# Mutating a minibinder against an NTP transferase domain-containing protein

The target, an NTP transferase domain-containing protein from Pseudomonadota: MQPVENAVIAAAGLGSRLGLGHPKCMLELGGITLLTRMIRMLELHVSRIHVVIGYREDLIIDYCARYHPQVVLVRNPEFRITNTAQSFALGARYLRGKCVFLDGDLVINPDSFGAFLDQAARPEILVGLCQPNTENAVFVNTEESAQGLIVTGFTRENRTLCEWANVFTGPSTVMNSAENYVFEHLAKLLPLSGHMLELAEIDTSADMRSAESFVLKHGL

The starting design, a 68-residue minibinder: MSEEDKVYLTVIIIDGKQTRILADSKEEYERIKKLSEEEKKKLGEELIKGDGINIEEISVEAEVEVTE

Folding the sequences together gives this model.
Amino acid sequence: MQPVENAVIAAAGLGSRLGLGHPKCMLELGGITLLTRMIRMLELHVSRIHVVIGYREDLIIDYCARYHPQVVLVRNPEFRITNTAQSFALGARYLRGKCVFLDGDLVINPDSFGAFLDQAARPEILVGLCQPNTENAVFVNTEESAQGLIVTGFTRENRTLCEWANVFTGPSTVMNSAENYVFEHLAKLLPLSGHMLELAEIDTSADMRSAESFVLKHGL
Amino acid sequence: MSEEDKVYLTVIIIDGKQTRILADSKEEYERIKKLSEEEKKKLGEELIKGDGINIEEISVEAEVEVTE
């Protein structure tokens, strides 16, 4: 059993090619930023939180100095030409022990997250799964086993019962050799344990309304 | 990690509060440590551009990672 000790949040990406002018993690639901919601949730479970920043990093630097001085910021100066896997690798530098890796544009039911991290202590890598809820999803093939769900494939071609949640746990070094997207790198390591999460992802204006409903439904 | 399991940080003080940025490497930590006050000021101005943000201090830390 190896409990998750660290978190790495990927928040370096462009917030929008137009429109926002700030990182998506600075969007607010109910007057609270996505970043603060995630940090508060993580603080219940892990001892060290790294937030990988890039686009408009000045805003996140100032924000965390004021409200979350306990997190460690990790700069990705190549954020315009790199993807989330590189941000995770940069964010996990110097960390020892198991990490949870998350995109910064998620709102996660804290009880669901706690259950996910409890399960993550068993396998070396645990893949986060969720109900299909996006138009451009990466779907996941699964099989049931005595030890829970087993991930056997990722696909954009066919809808399945599970979507890749953009959350996983693993060794701090897991993304060091990644060449492309996170799920493509995880695909090279299959089969892997999987576990369901309850969450909302924010990519569009419509997602904001869905996320507001998610927050109300779960009393977040 | 054999070198005392250290995490190397740049520490920035804004309005009396700190934020911590992971150093790119131990070598960058050591380079920043040797900068003059004027050079540190320039570094801060390059790092942060924003309304109402006033960098008061830049320093470096090496923290021992607690694994328990």
């Amino acid at each position: 059993m190896q409990p998750v000790e660290n978190a790495v949040i990927a928040a370096a990406g462009l917030g929008s090619r137009l429109g926002l002018g700030h990182p998506k993690c600075m969007l607010e639901l109910g007057g609270i930023t996505l970043l603060t919601r995630m940090i508060r949730m993580l603080e219940l479970h892990v001892s060290r939180i790294h937030v990988v920043i890039g686009y408009r990093e000045d805003l996140i630097i100032d924000y965390c100095a004021r409200y979350h001085p306990q997190v460690v910021l990790v700069r990705n100066p190549e954020f315009r030409i790199t993807n989330t896997a590189q941000s995770f690798a940069l964010g996990a530098r110097y960390l020892r022990g198991k990490c949870v890796f998350l995109d910064g544009d998620l709102v996660i039911n804290p009880d669901s997250f706690g259950a996910f991290l409890d399960q993550a202590a068993r396998p070396e890598i645990l893949v986060g799964l969720c109900q299909p809820n996006t138009e451009n999803a990466v779907f996941v093939n699964t099989e049931e086993s005595a030890q829970g769900l087993i991930v056997t494939g990722f696909t954009r071609e066919n809808r399945t019962l599970c979507e890749w949640a953009n959350v996983f746990t693993g060794p701090s070094t897991v993304m060091n050799s990644a060449e492309n997207y996170v799920f493509e790198h995880l695909a090279k390591l299959l089969p892997l344990s999987g576990h369901m999460l309850e969450l909302a992802e924010i990519d569009t204006s419509a997602d904001m309304r869905s996320a507001e409903s998610f927050v109300l439904k779960h009393g977040l | 990690m054999s070198e005392e399991d250290k995490v190397y940080l740049t520490v920035i003080i804004i309005d009396g509060k700190q934020t911590r940025i992971l150093a790119d490497s131990k070598e960058e930590y050591e380079r920043i440590k040797k900068l003059s006050e004027e050079e540190k000021k320039k570094l801060g101005e390059e790092l942060i551009k924003g309304d109402g943000i006033n960098i008061e201090e830049i320093s470096v830390e090496a923290e021992v990672e607690v694994t328990e």

The site centres on a target strand, V72 to R75, whose L73 backbone hydrogen bonds with R20 and L22 of the binder's second strand. On one side lies the target helix carrying I61, D62 and A65; on the other is a target loop with R93, Y94 and R96.

All structures and binding effects here are computed predictions, not measurements. Each candidate is built on the baseline, the best design so far.

## Candidate 1: Q18L and S25Q

With Q18L in the second strand and S25Q in the following loop, predicted binding is far weaker than for the starting design. Binder Q18 only grazes target A65 and P69, and binder S25 has no stable partner, yet the mutant cannot be placed reliably. The contacts do not explain the loss, and the baseline stands.

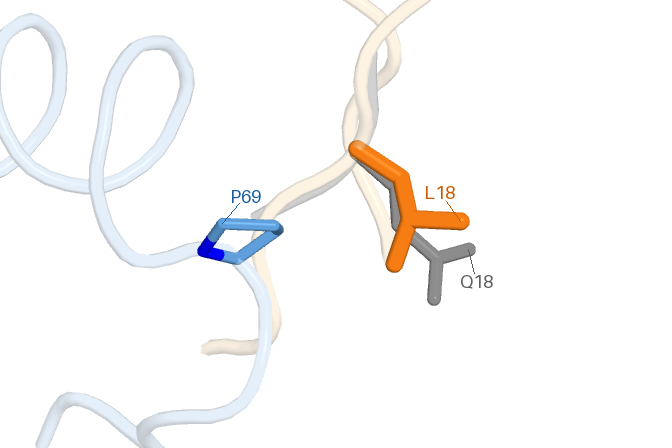
Q18L near target P69, with the old side chain in gray, the new one in orange and the target in blue. These views use one predicted model apiece and draw its polar contacts as dashes; the description keeps to bonds found in a majority of the models.

## Candidate 2: R20V and L22I

The second-strand pair R20V and L22I underperforms the baseline in silico by a wide margin. Binder R20 sits near the like charge of target R48, while binder L22 nestles against target V74, R93 and Y94. Valine should relieve the repulsion, but no dependable pose emerges. Isoleucine branches closer to the backbone than leucine and may fit poorly, although either mutation could be responsible.

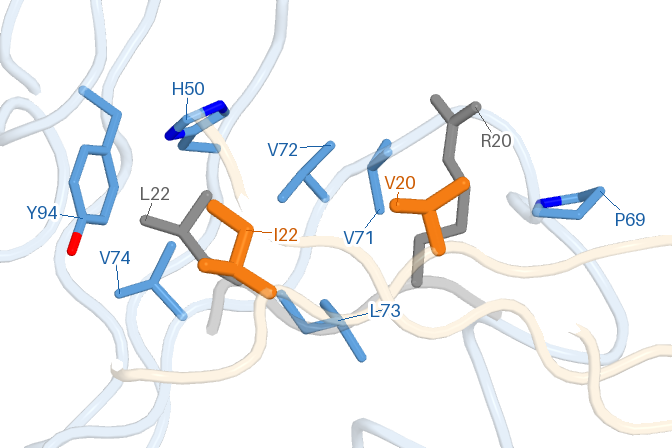
R20V and L22I with target H50, V71 to V74 and Y94.

## Candidate 3: R20L and L22I

Combining R20L with L22I also makes predicted binding far weaker. The baseline pairs both positions with target L73; the mutant has no well-defined placement. Two different replacements at binder position 20 give the same result, which casts suspicion on the shared L22I, though both candidates also lose the arginine.

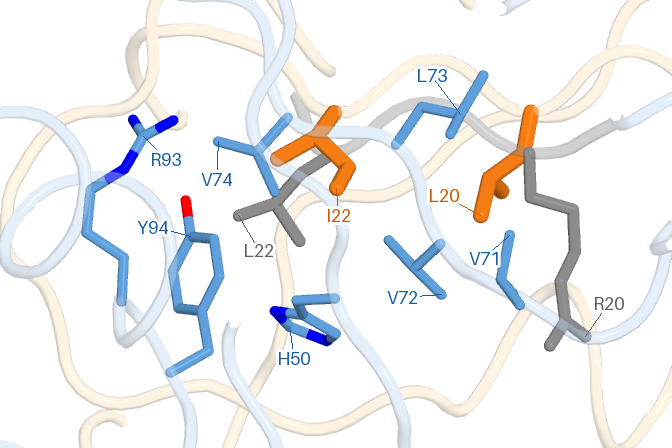
R20L and L22I, superimposed on the baseline pose, with target V72, L73, V74 and Y94.

## Candidate 4: S25L and K26R

S25L in the loop and K26R in the first helix sharply underperform in silico. Neither original residue holds a lasting contact with the target, so direct interactions cannot account for the mutant's uncertain docking. Both mutations are dropped.

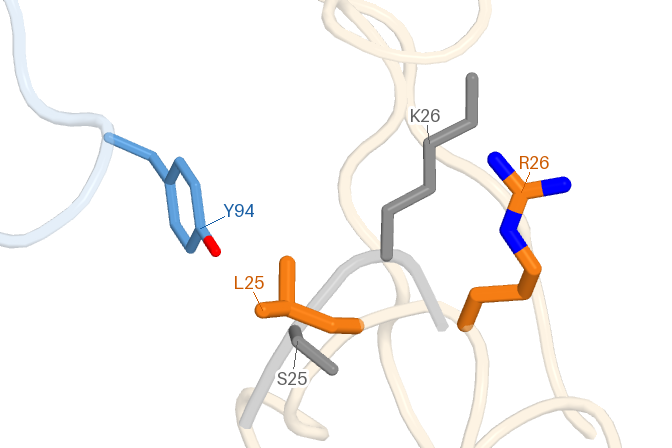
S25L and K26R with target Y94.

## Candidate 5: I21V and L22E

Predicted binding is much weaker with I21V and L22E. In the baseline, binder I21 lies against target I61, L73 and R75, while L22 serves the opposite face of the binder strand. The mutant gives no trustworthy complex, plausibly because it trims one hydrophobic side chain and puts a charge beside target V74 and Y94.

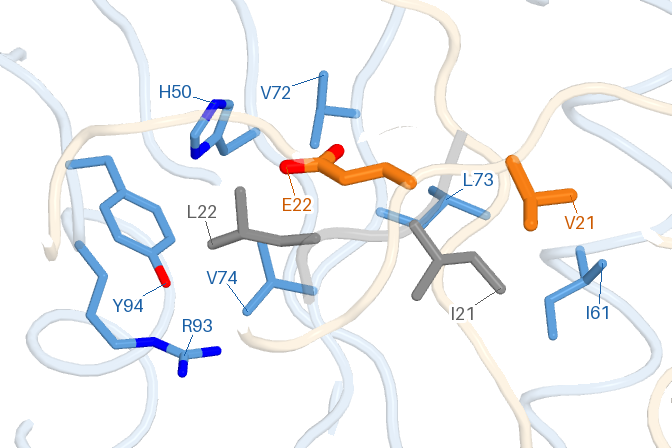
I21V and L22E, overlaid on the baseline pose, with target I61, L73, V74 and Y94.

## Candidate 6: R20A and L22D

R20A together with L22D heavily underperforms in silico, leaving the starting design as the baseline. The strand pairing with target L73 is no longer modelled with confidence. Aspartate might seem a partner for target R93, but it is short, costly to desolvate and a poor strand former, so it probably cannot replace leucine's packing. The alanine's share is unresolved.

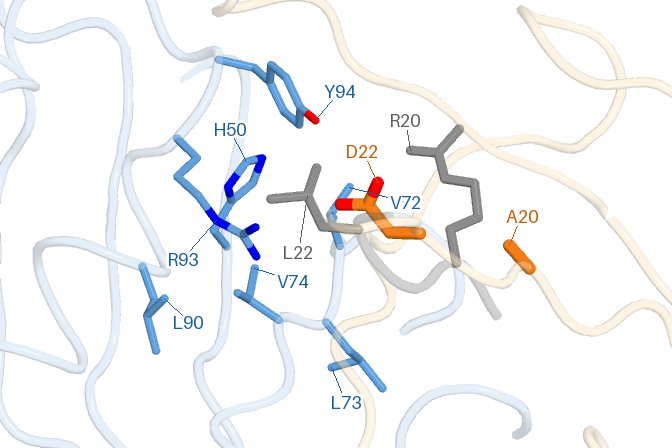
R20A and L22D, placed on the baseline pose, with target V74, L90, R93 and Y94.

## Candidate 7: D5L and V7I

With D5L in the N-terminal loop and V7I in the first strand, predicted binding is stronger. Binder position 5 trades a salt bridge to target R96 for packing against target Y94 and R96, while position 7 shifts from target Y94 to R48. Elsewhere, binder K17 meets target R66, and binder I21 loses touch with target L73. Added nonpolar surface may help, but neither mutation can be credited alone. Both enter the new baseline.

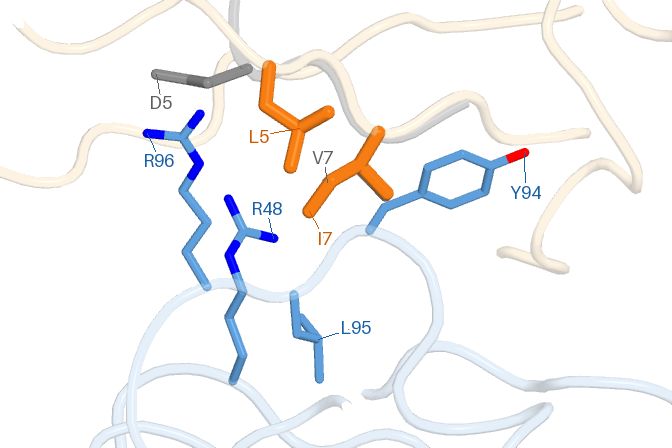
D5L and V7I with target R48, Y94 and R96.

## Candidate 8: L22W and A23Q

L22W and the adjacent loop mutation A23Q underperform the new baseline in silico by a long way. Binder L22 now fits among target V72, V74, R93 and Y94, and binder A23 just brushes target R93. Both replacements are larger, so crowding is a reasonable explanation for the absence of a reliable pose.

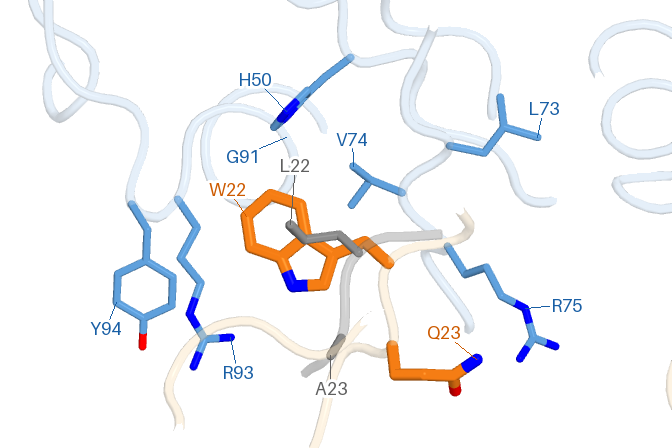
L22W and A23Q with target V74, R75, R93 and Y94.

## Candidate 9: R20K and D24P

R20K with D24P leaves predicted binding essentially unchanged, and neither is kept. Lysine preserves the positive charge and the main-chain hydrogen bond to target L73. In the binder loop, proline gives up D24's backbone hydrogen bond to target R93 and only skims target R93 and Y94, suggesting that this bond contributes little.

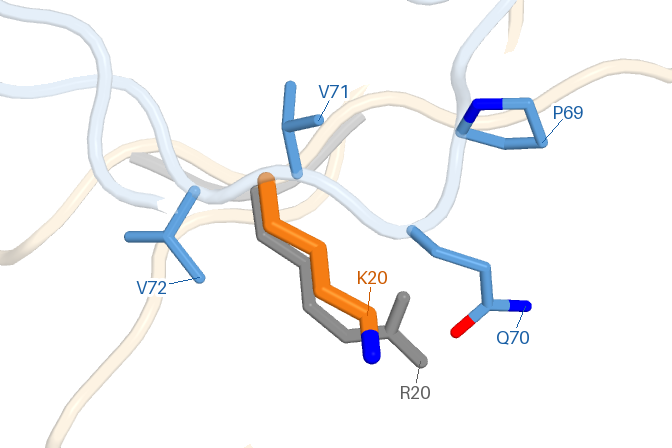
R20K beside target P69, Q70, V71 and V72.

## Candidate 10: L5D and T19I

The reversion L5D, combined with T19I in the second strand, greatly outperforms the baseline in silico. Binder T19 rests only on target A65, whereas I19 reaches target C64, A65, P69, V71 and L73. Isoleucine keeps threonine's strand-friendly branching but replaces the hydroxyl with hydrocarbon, suiting this nonpolar patch between helix and strand.

Binder I7, I12 and I21 gain contacts with target Y94, I61 and L73, respectively. Binder L9 and I14 lose their packing with target V72 and A65, and binder E63 loses its salt bridge to target R48. The restored D5 gives up leucine's contacts and has no steady partner here, so T19I is the likelier contributor, though it is not tested alone. Both carry forward.

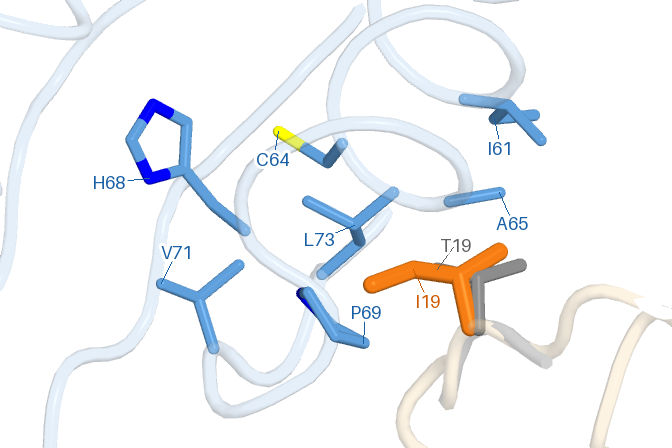
T19I among target C64, A65, P69, V71 and L73.

## Candidate 11: L22V and T67S

Predicted binding becomes far weaker with L22V and T67S, so neither is retained. Binder T67, in the C-terminal tail, makes no persistent contact, which points toward position 22. Valine may be too short to span target V72, V74, R93 and Y94 as leucine does, but the mutant's placement is too uncertain to check.

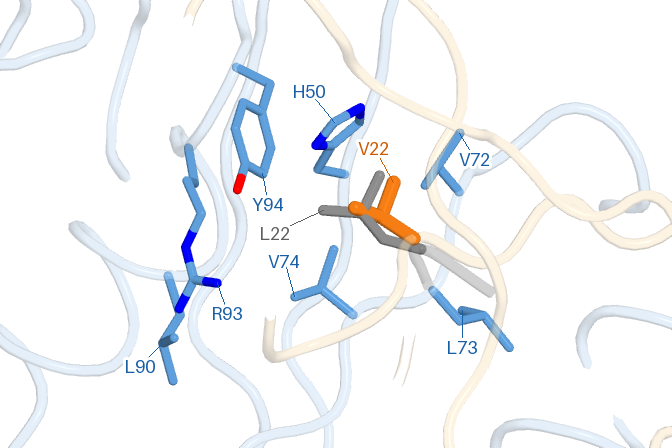
L22V with target V72, V74, R93 and Y94.

## Candidate 12: L9Y and T10L

The first-strand pair L9Y and T10L outperforms the baseline in silico and is carried forward. Binder Y9 lays its broader side chain against target V72, which leucine hardly reaches, and binder L10 makes a new, glancing contact with target R75. Binder D24 and E28 both gain salt bridges to that arginine, while binder R20 loses a hydrogen bond to the target Q70 backbone. The benefit may come from the aromatic packing, the new charge pairs or both.

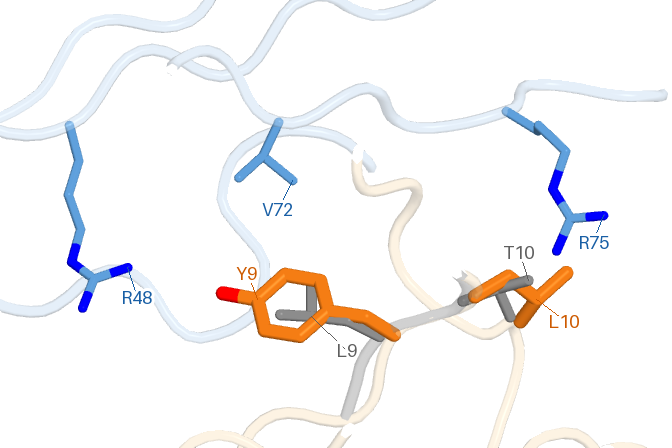
L9Y and T10L with target R48, V72 and R75.

## Candidate 13: I7V and R20K

I7V plus R20K performs about level with the baseline in silico, and neither is adopted. Binder V7 still touches target Y94, and binder K20 keeps the backbone pairing with target L73. Both positions appear to tolerate these conservative swaps in this background.

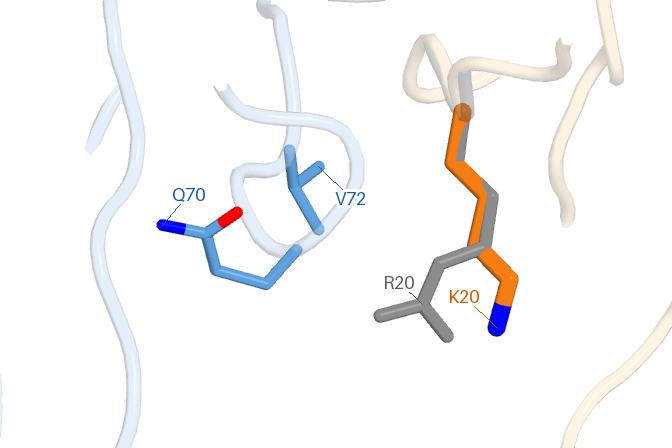
R20K with target Q70 and V72.

## Candidate 14: D24T and I55V

The loop mutations D24T and I55V give weaker predicted binding and are discarded. Binder T24 makes a backbone hydrogen bond to target R93 but cannot keep the salt bridge to target R75, and the bridge from binder E28 disappears too. Binder V55 loses a marginal contact with target D62. The lost charge pairing seems the likelier cause. That fits the tolerance of D24P earlier, when the baseline had no such bridge to lose.

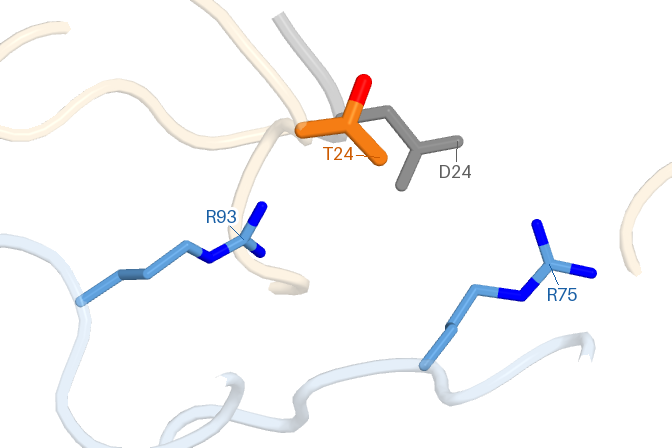
D24T with target R75 and R93.

## Candidate 15: L22S and E68P

L22S with the C-terminal E68P underperforms severely in silico. Binder S22 keeps the backbone bond to target L73 and contact with V74, but no longer covers target V72, R93 or Y94. Binder P68 loses E68's backbone hydrogen bond to target R96. Either loss could matter, but strand pairing alone appears insufficient.

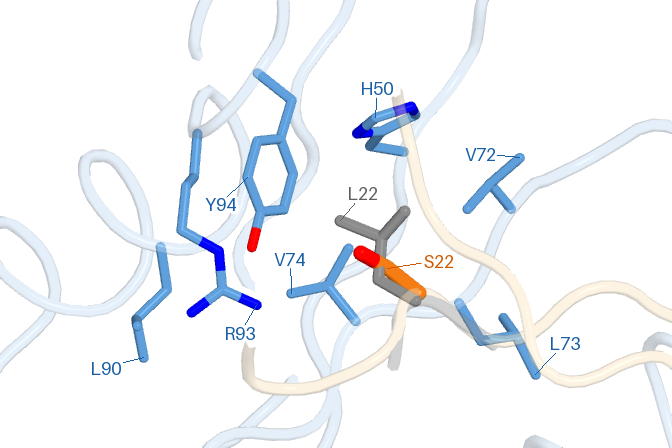
L22S with target V72, L73, V74, R93 and Y94.

## The final design

The best design overall is candidate 12: MSEEDKIYYLVIIIDGKQIRILADSKEEYERIKKLSEEEKKKLGEELIKGDGINIEEISVEAEVEVTE

It differs from the start by V7I, L9Y, T10L and T19I, and its predicted binding is far stronger, with a confidently modelled interface.

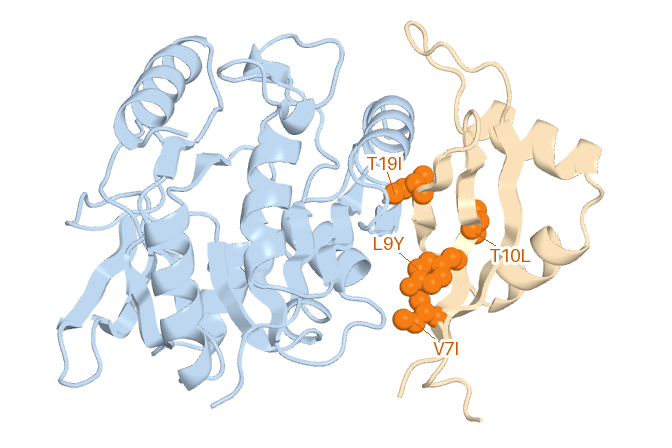
The final complex, with the target in pale blue, the binder in pale orange and side chains that differ from the start as orange spheres.

## What this target wants from a binder

The predictions favor a binder strand that pairs with target L73 through positions 20 and 22 and carries hydrophobic side chains on both faces. Binder I19 fills the patch around target C64 and V71, binder I21 covers target I61 and L73, and binder L22 sits between target V74 and Y94. On the binder's first strand, the favored design has tyrosine at 9 against target V72, and isoleucine or valine serves at 7.

Around this core, the models favor acidic side chains facing target arginines: binder D24 and E28 with R75, and, in the final complex, binder D5 with R96 and E65 with R48. Position 20 accepts arginine or lysine.

The predictions argue most consistently against replacing binder L22. Every candidate with a smaller, beta-branched, charged or bulkier residue there fares far worse, although each also carries a second mutation. They also caution against neutralizing binder D24 once it pairs with target R75, and against assuming that binder residues with little contact, such as Q18, S25 and K26, are free to change.